Designing an antibody Fv against a Bacteroidales protein

The target is a Bacteroidales protein annotated as an MHC class I antigen, and the sequence used here may be just one domain of it. Its binding site consists largely of loops, bordered by strand and helix residues.

Target sequence: MEPRYVIILDFCIGVLNIIRLTDEEVKESEQYNDFEEYLSTWENKYGFRLNNCQWMTTENLNVYWYENGQEVSREQF

Starting heavy and light variable domains: VH: EVQLVESGGGVVQPGGSLRLSCAASGFTVSSYDMHWVRQAPGKGLEWVSVIFYDKGSTYYADSVKGRFSISRDDSKNSLYLQMNSLRTEDTALYYCAKESILELSSGGKPYQGMDVWGQGTTVTVSS VL: QSVLTQPPSASGTPGQRVTISCSGSSSRAGRNAVNWYQQLPGTAPKLLIYSNNKRPSGVPDRFSGSKSGTSASLAISGLQSEDEADYYCAARENSLIVVFGGGTKLTVL

Folding the sequences together gives this model.
Amino acid sequence: MEPRYVIILDFCIGVLNIIRLTDEEVKESEQYNDFEEYLSTWENKYGFRLNNCQWMTTENLNVYWYENGQEVSREQF
Amino acid sequence: EVQLVESGGGVVQPGGSLRLSCAASGFTVSSYDMHWVRQAPGKGLEWVSVIFYDKGSTYYADSVKGRFSISRDDSKNSLYLQMNSLRTEDTALYYCAKESILELSSGGKPYQGMDVWGQGTTVTVSS
Amino acid sequence: QSVLTQPPSASGTPGQRVTISCSGSSSRAGRNAVNWYQQLPGTAPKLLIYSNNKRPSGVPDRFSGSKSGTSASLAISGLQSEDEADYYCAARENSLIVVFGGGTKLTVL
């Protein structure tokens, strides 16, 4: 699965970071032992502390919004 | 009883150097994020620097980047601030402060703030 | 010049309710949780409020905090002469650095 997007849950400040990688960044990530090692080089740039985050990669970005157990549009949320 | 005591302040000429110390008791310095915060005479609080507990990563306010260096010595349970290339605008009362920790069951650590402060040590930079 | 803007002064009489604002309009610090610090004359700062509205042990419940959007407020009810102090808001700019507001000198008349 190509890491086109990185989603980072920042526990320190309660922020969701959604980052789209460029083709260059996807290639650059392959130079590291694993993707977590690559992400650790981004801490200063994006202002997160990786040891206090959870993260995932995905090829496609899909976000579902729910209110009162029912899916709603982002506009309704 | 948790306590922080700063020392090492003094009078120095512009371009000079000083090393501030902060001795901790009642807790282990390396287990907490530790901060320096300063207050120029008659002015407000200005955040200066932090050293993180886990990997010892350090971060600085833009006003002091490249001139100041925060460190700790676990054997002495102490925090330090090495100040180089001092300027008159660095004149201030310097506090060290301990950040509290809350670890949630999820493993996350939301920011809590600086719950313990020392009394400060005065740095005067004048010609 | 701080990204967190406070009025430079505030005043009230004993028994009244006083509020001190902290505005972080459009800044990242203004979007994040706010702490409040009290600095009595000649003393070190003391954590008064954390996470917008929570009180550490030993802080009287007449001190309260609130936040709406990028605007935070410290309220002091039943104002007392010993509340005369400087008050600072603070927040994370990001997970690496902290910023303080410029401070508010509260005078009890």
């Amino acid at each position: 699965m190509e890491p086109r997007y990185v989603i980072i849950l920042d526990f320190c400040i309660g922020v969701l970071n959604i980052i789209r990688l460029t083709d260059e960044e996807v290639k650059e990530s392959e130079q590291y032992n694993d993707f977590e090692e690559y992400l650790s080089t981004w801490e200063n740039k994006y202002g997160f502390r990786l040891n206090n985050c959870q993260w995932m990669t995905t090829e496609n970005l899909n976000v579902y919004w729910y209110e009162n157990g029912q899916e709603v549009s982002r506009e309704q949320f | 009883e948790v306590q922080l005591v700063e020392s090492g302040g003094g009078v120095v000429q512009p371009g000079g150097s000083l090393r501030l110390s902060c001795a901790a008791s009642g807790f282990t310095v390396s287990s907490y994020d530790m901060h320096w915060v300063r207050q120029a005479p008659g002015k407000g609080l200005e955040w200066v620097s932090v050293i993180f507990y886990d990997k010892g990563s350090t971060y600085y306010a833009d006003s002091v980047k490249g001139r100041f260096s925060i460190s700790r010595d676990d054997s002495k349970n102490s925090l330090y601030l090495q100040m180089n290339s001092l300027r008159t605008e660095d004149t201030a009362l310097y506090y060290c402060a301990k950040e509290s920790i809350l670890e949630l069951s999820s493993g996350g650590k939301p920011y809590q703030g600086m719950d313990v402060w020392g009394q400060g040590t005065t740095v005067t930079v004048s010609s | 010049q701080s990204v967190l803007t406070q009025p430079p002064s505030a005043s009230g009489t004993p028994g009244q309710r006083v509020t001190i604002s902290c505005s972080g309009s459009s800044s990242r610090a203004g979007r994040n949780a706010v702490n409040w610090y009290q600095q009595l004359p000649g003393t070190a700062p003391k954590l008064l409020i954390y996470s917008n509205n929570k009180r550490p042990s030993g802080v009287p419940d007449r001190f309260s905090g609130s936040k709406s959007g990028t605007s935070a407020s410290l309220a002091i009810s039943g104002l007392q002469s010993e509340d005369e102090a400087d008050y600072y808001c603070a927040a994370r700019e990001n997970s690496l650095i902290v910023v303080f507001g410029g401070g508010t000198k509260l005078t009890v008349l």

Antibody residues carry the prefix H: (heavy) or L: (light), and residues without a prefix belong to the target. Numbering runs sequentially along each chain and follows no antibody scheme. All structures and effects on binding here are computed judgments about a modelled interface, not measurements.

One stretch of the site runs from Asp10 to Val15, and another lies between Glu43 and Gln54. In the starting model, CDR-H1 and CDR-H2 meet Arg49 and Asn51, while CDR-H3 reaches Cys12 and Asn52. The light chain touches Asp10, Cys12, Ile13, Gly47 and Phe48. Each variant is made from, and compared with, the parent sequence, meaning the best design up to that point.

1. What happens when H:G108L and L:L96F are made together? H:Gly108 in CDR-H3 only grazes Phe11 and Asn52, while L:Leu96 in CDR-L3 rests against Gly47. The pair is expected to hurt binding badly, and the parent sequence stays. The variant has no reliably placed complex, so there are no new contacts to read. Both mutations add bulk, but this variant alone cannot tell us which is responsible.

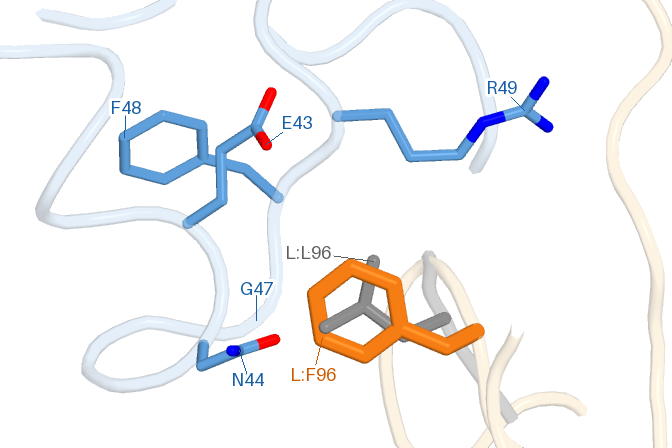
Close-up of L:L96F with Glu43, Asn44, Gly47, Phe48 and Arg49, showing the old side chain in gray, the new one in orange and target residues in blue. In every panel, a dashed line is a polar contact in that particular model; some don't hold up in repeat predictions, and the text doesn't count them.

2. What does H:Y53L do in CDR-H2? H:Tyr53 makes only glancing contact with Arg49. Replacing it is expected to hurt a great deal, so the tyrosine is kept. No trustworthy binding arrangement emerges, and the faint original contact does not explain so large a loss. One possibility is that the ring supports the loop that presents its neighbors, H:Phe52 and H:Asp54, to Arg49.

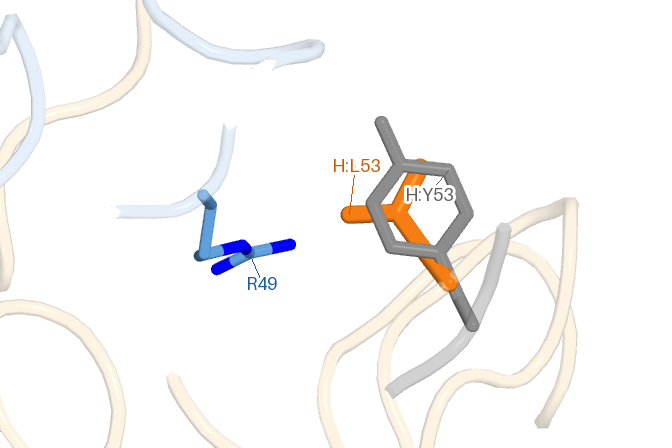
Close-up of H:Y53L with the target's Arg49.

3. How does L:L96F fare by itself? L:Leu96 lies against Gly47, in a target loop. Even alone, the mutation is expected to hurt severely, and it is dropped. Again the complex cannot be modelled with confidence. Glycine has no side chain, so a residue resting on it sits close to the target backbone, where a rigid ring may fit less well than leucine. This mutation is enough to account for the result of variant 1, which therefore says little about H:G108L.

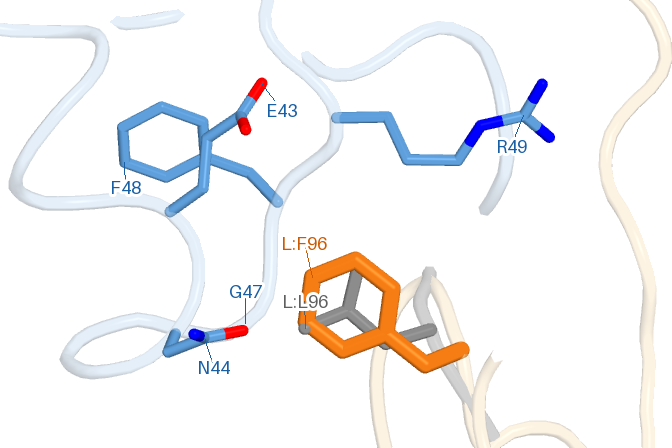
Close-up of L:L96F with Glu43, Asn44, Gly47, Phe48 and Arg49.

4. What if L:L96F is paired with H:F52L? In the parent sequence, H:Phe52 of CDR-H2 lies against Arg49, and L:Leu96 against Gly47. This combination is expected to hurt heavily, and neither mutation is retained. The model finds no dependable placement for the antibody. Leucine at H:52 evidently does not rescue the light-chain mutation, but its own effect cannot be separated out.

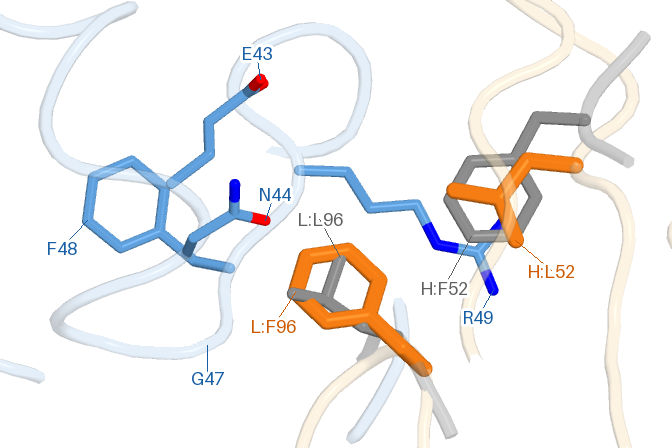
Close-up of L:L96F and H:F52L with Glu43, Asn44, Gly47, Phe48 and Arg49.

5. What comes of combining H:G108K and H:Q112I in CDR-H3? H:Gly108 brushes Phe11 and Asn52, and H:Gln112 has no lasting contact with the target. Together they are expected to help, and this variant becomes the parent sequence. H:Lys108 lies along Phe11, Asn52 and Gln54 and hydrogen-bonds to the backbone of Asn51 and Cys53. Lysine suits such a spot because its carbon chain can pack while its amino group donates to backbone carbonyls. H:Ile112 stays off the target. The contacts point toward the lysine, but the gain belongs to the pair, since isoleucine could act through the shape of the loop.

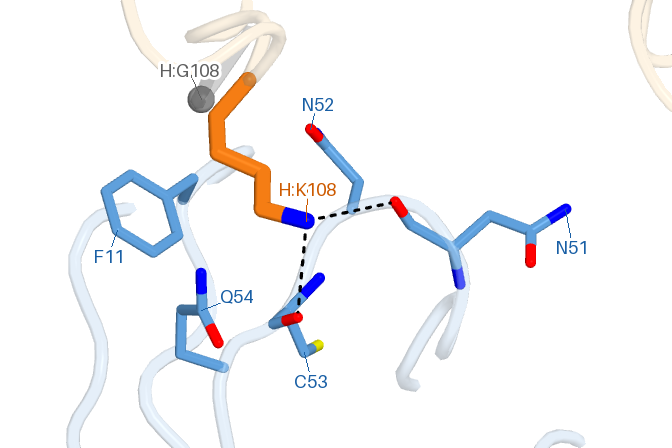
Close-up of H:G108K with Phe11, Asn51, Asn52, Cys53 and Gln54.

6. What is the effect of H:K109W, one position along? H:Lys109 uses its backbone to hydrogen-bond to Asn52. In this parent sequence, tryptophan is expected to hurt sharply, and the mutation is not adopted. There is no credible model of the complex to show why. A backbone bond depends on how the loop is positioned, so the loop as it stands may be unable to hold that position while housing a large ring.

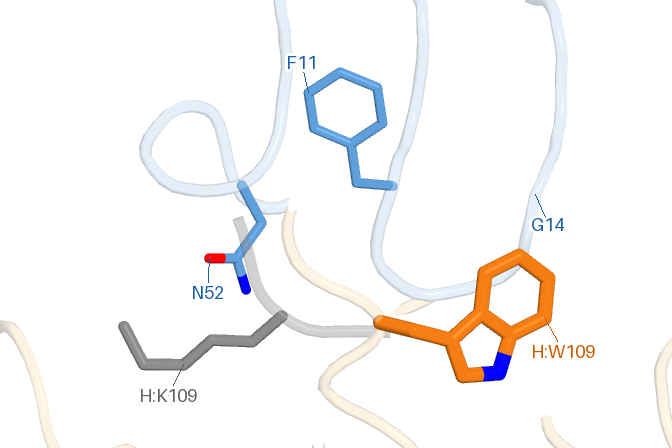
Close-up of H:K109W with Phe11, Gly14 and Asn52.

7. How does a polar residue do against Gly47, as in L:L96Q? L:Leu96 offers that glycine a purely nonpolar surface. The swap is expected to hurt greatly, so leucine remains. L:Gln96 still rests on Gly47 and even adds a hydrogen bond to the backbone of Glu43, so the contacts alone do not explain the loss. Taken with the phenylalanine result, it suggests that both the shape and the nonpolar character of leucine matter. A new hydrogen bond may not repay the cost of taking an amide out of water.

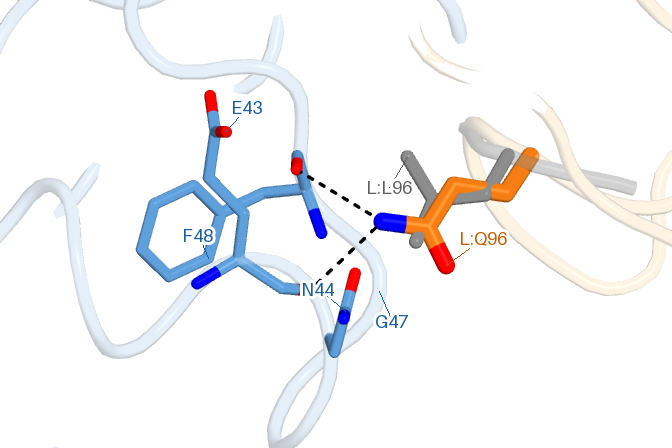
Close-up of L:L96Q with Glu43, Asn44, Gly47 and Phe48.

8. What follows when H:Y111F removes a hydroxyl from CDR-H3? H:Tyr111 sits against Cys12 and shares a backbone-to-backbone hydrogen bond with it. The mutation is expected to hurt, and the parent sequence is unchanged. H:Phe111 keeps both interactions, so no lost contact accounts for the difference. The hydroxyl presumably has a role of its own, perhaps in suiting the ring to polar surroundings near Arg49.

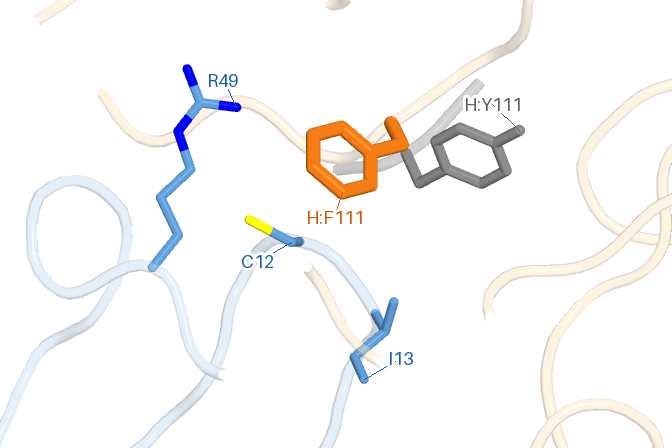
Close-up of H:Y111F with Cys12, Ile13 and Arg49.

9. What does L:N32F bring to CDR-L1? In the current parent sequence, L:Asn32 only skims Ile13 and Val15. Phenylalanine here is expected to hurt and is not carried forward. It does settle against both hydrophobic residues, and elsewhere H:Tyr59 comes to rest on Asn44. These added contacts do not explain the decline. The distant change hints that the ring shifts the antibody on the target, possibly at a cost to the overall fit.

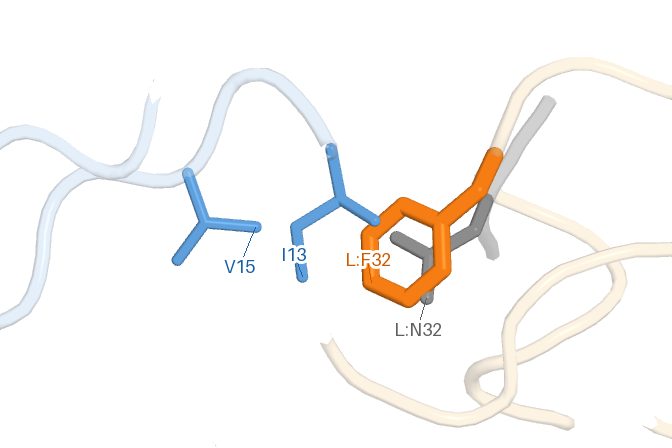
Close-up of L:N32F with Ile13 and Val15.

10. How does leucine compare with lysine in H:K108L? H:Lys108 contacts Phe11, Asn52 and Gln54 and bonds to the backbone of Asn51 and Cys53. Leucine is expected to hurt, so the lysine stays. H:Leu108 covers the same residues but cannot make the side-chain hydrogen bonds. The polar tip therefore appears to contribute something that packing alone does not, which supports a role for the lysine in variant 5.

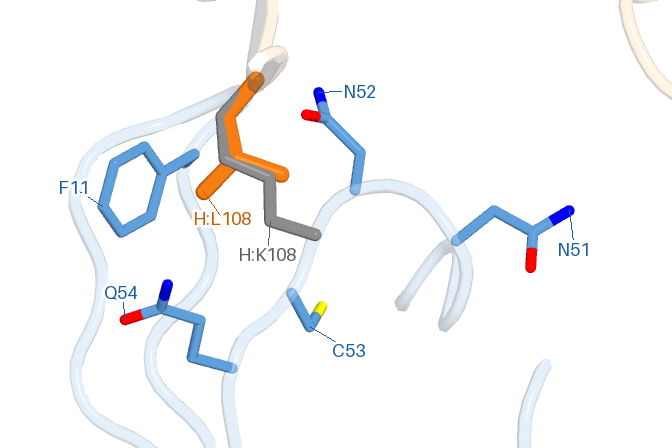
Close-up of H:K108L with Phe11, Asn51, Asn52, Cys53 and Gln54.

11. What does H:P110R do in the middle of CDR-H3? H:Pro110 has only marginal contact with Phe11 and Cys12. Arginine is expected to help, and it joins the parent sequence. H:Arg110 hydrogen-bonds to the backbone of Phe11, and H:Leu104 now leans on that same residue. Meanwhile, H:Lys108 loses its contact with Gln54, and L:Ser95 its contact with Phe48. The benefit may come from the new bond, from releasing proline's restraint on the backbone so that the loop can resettle, or from both.

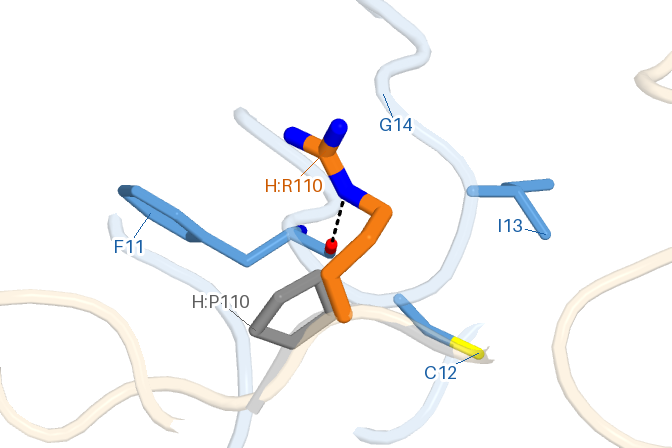
Close-up of H:P110R with Phe11, Cys12, Ile13 and Gly14.

12. What changes when H:D33E lengthens an acidic side chain in CDR-H1? H:Asp33 forms a salt bridge with Arg49. Although the charge is preserved, the mutation is expected to hurt, and aspartate is retained. H:Glu33 has no consistent contact with the target. A new hydrogen bond from H:Tyr59 to Asn44 and packing of L:Leu96 on Arg49 do not make up for this. The extra methylene probably moves the carboxylate out of position for the salt bridge.

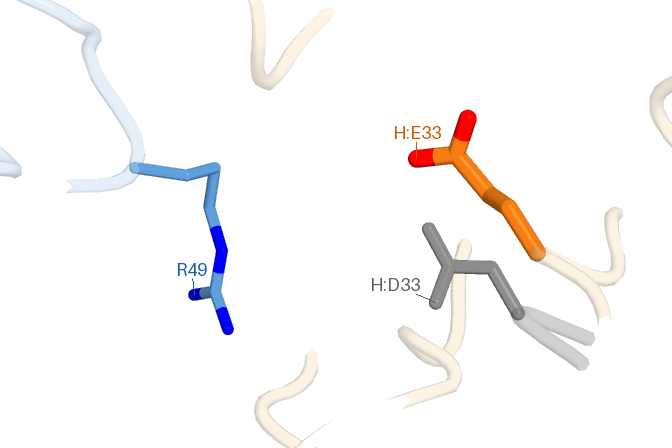
Close-up of H:D33E with the target's Arg49.

13. Does L:A29V make a difference in CDR-L1? L:Ala29 has no regular contact with the target. The mutation is expected to leave binding about the same, and the parent sequence keeps alanine. L:Val29 does not engage the target either, so this modest increase in size seems to be tolerated without offering anything to the interface.

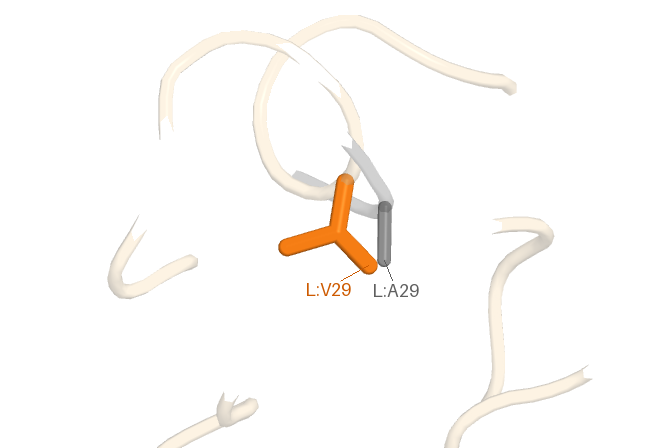
Close-up of L:A29V, with no target residue near enough to be drawn.

14. What is the result of H:F52K in CDR-H2? The ring of H:Phe52 lies against Arg49. Lysine is expected to hurt very substantially, so phenylalanine stays. H:Lys52 still contacts Arg49 but brings a positive charge close to it, and H:Lys108 loses its bond to the Cys53 backbone. An aromatic face is a good partner for arginine's charged group, and trading it for a like charge probably replaces attraction with repulsion.

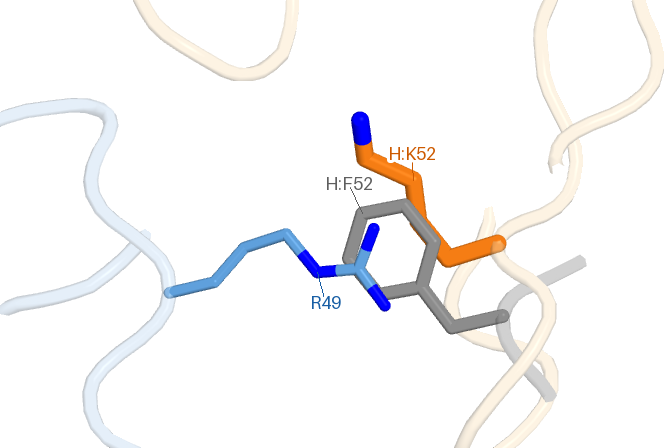
Close-up of H:F52K with the target's Arg49.

15. How does H:K109W fare in the present parent sequence? H:Lys109 now hydrogen-bonds through its backbone to both Asn52 and the backbone of Cys12. This time the mutation is expected to help, and it is carried forward. H:Trp109 packs against Cys12, Arg49 and Asn52, keeping the bond to Asn52 but not the one to Cys12. L:Ser95 regains Phe48, while H:Lys108 gives up its bond to the Asn51 backbone. The broad ring probably pays off by spanning both stretches of the site. This variant differs from variant 6 only by H:P110R, which suggests that replacing the neighboring proline lets the loop accommodate tryptophan.

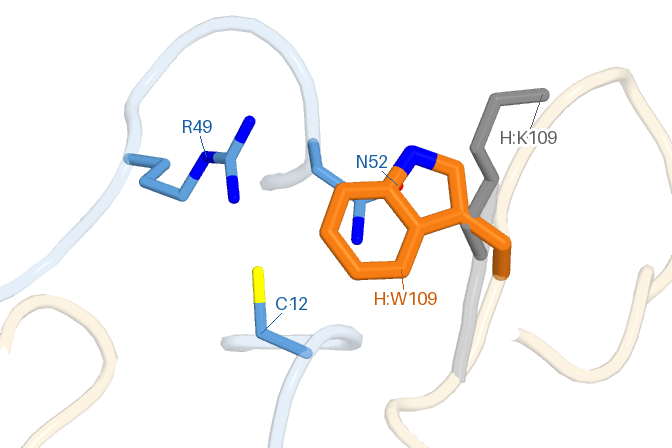
Close-up of H:K109W with Cys12, Arg49 and Asn52.

16. What does H:K55S do in CDR-H2? H:Lys55 just reaches Asn51. No appreciable change in binding is expected, and the parent sequence stands. H:Ser55 has a similarly faint contact with Asn51, so neither the length nor the charge of lysine appears to matter much at this edge of the interface.

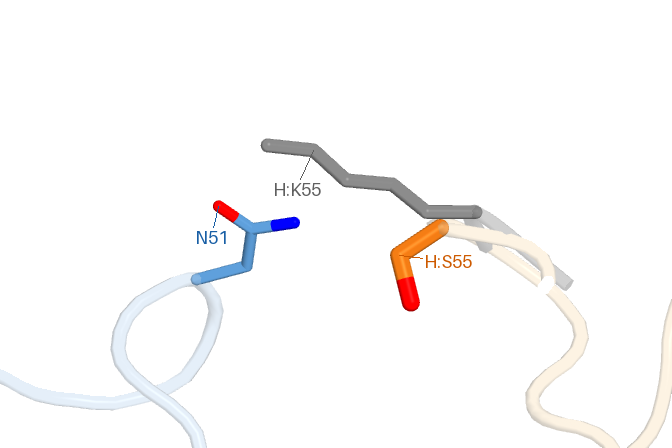
Close-up of H:K55S with the target's Asn51.

The best design overall is variant 15, which carries H:G108K, H:K109W, H:P110R and H:Q112I, all in CDR-H3. Its interface is modelled with confidence, and it is predicted to bind far better than the starting design.

Final sequence: VH: EVQLVESGGGVVQPGGSLRLSCAASGFTVSSYDMHWVRQAPGKGLEWVSVIFYDKGSTYYADSVKGRFSISRDDSKNSLYLQMNSLRTEDTALYYCAKESILELSSGKWRYIGMDVWGQGTTVTVSS VL: QSVLTQPPSASGTPGQRVTISCSGSSSRAGRNAVNWYQQLPGTAPKLLIYSNNKRPSGVPDRFSGSKSGTSASLAISGLQSEDEADYYCAARENSLIVVFGGGTKLTVL

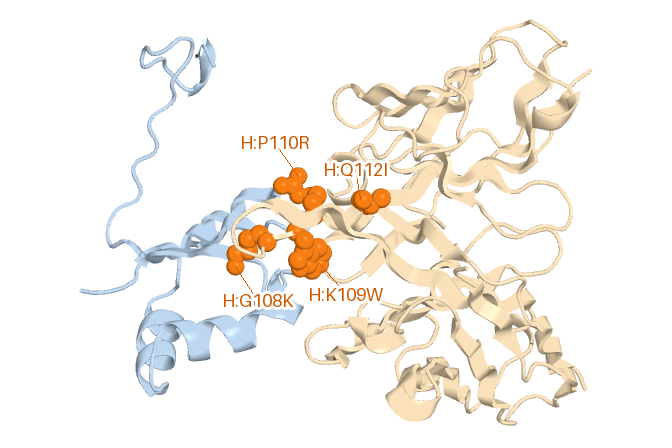
The whole final complex, with the target in pale blue, the antibody in pale orange and the side chains that differ from the start as orange spheres.

What does this target want from a binder? Around Arg49, the predictions favor acidic and aromatic partners. H:Asp33 and H:Asp54 form salt bridges with it, the latter also bonding to Asn51, and H:Phe52 and H:Trp109 pack against it. Aspartate is preferred to glutamate at H:33, and tyrosine to leucine at H:53. Tyrosine is also favored over phenylalanine at H:111, where in the final model it hydrogen-bonds to Arg49, pairs with the Cys12 backbone and rests on Cys12 and Ile13.

Along Phe11 to Ile13 and Asn52 to Cys53, the predictions favor long side chains that both pack and donate hydrogen bonds to the target backbone. H:Lys108 does this at Cys53 and H:Arg110 at Phe11, with H:Leu104 adding nonpolar cover. Tryptophan at H:109 is favored with arginine at H:110, but strongly disfavored with proline there. On the light chain, leucine is the preferred residue of those tried at L:96, against Gly47. The final model also keeps L:Arg92 on Ile13, L:Asn94 on Gly47 and L:Ser95 bonded to Asp10 and Gly47, though these positions are untested.

The predictions argue against a positive charge at H:52, phenylalanine or glutamine at L:96, a purely nonpolar leucine at H:108 and phenylalanine at L:32. They are indifferent to the mutations tried at L:29 and H:55. Throughout, they favor side chains that fit their neighbors as well as the target, and an added contact is no guarantee of better predicted binding.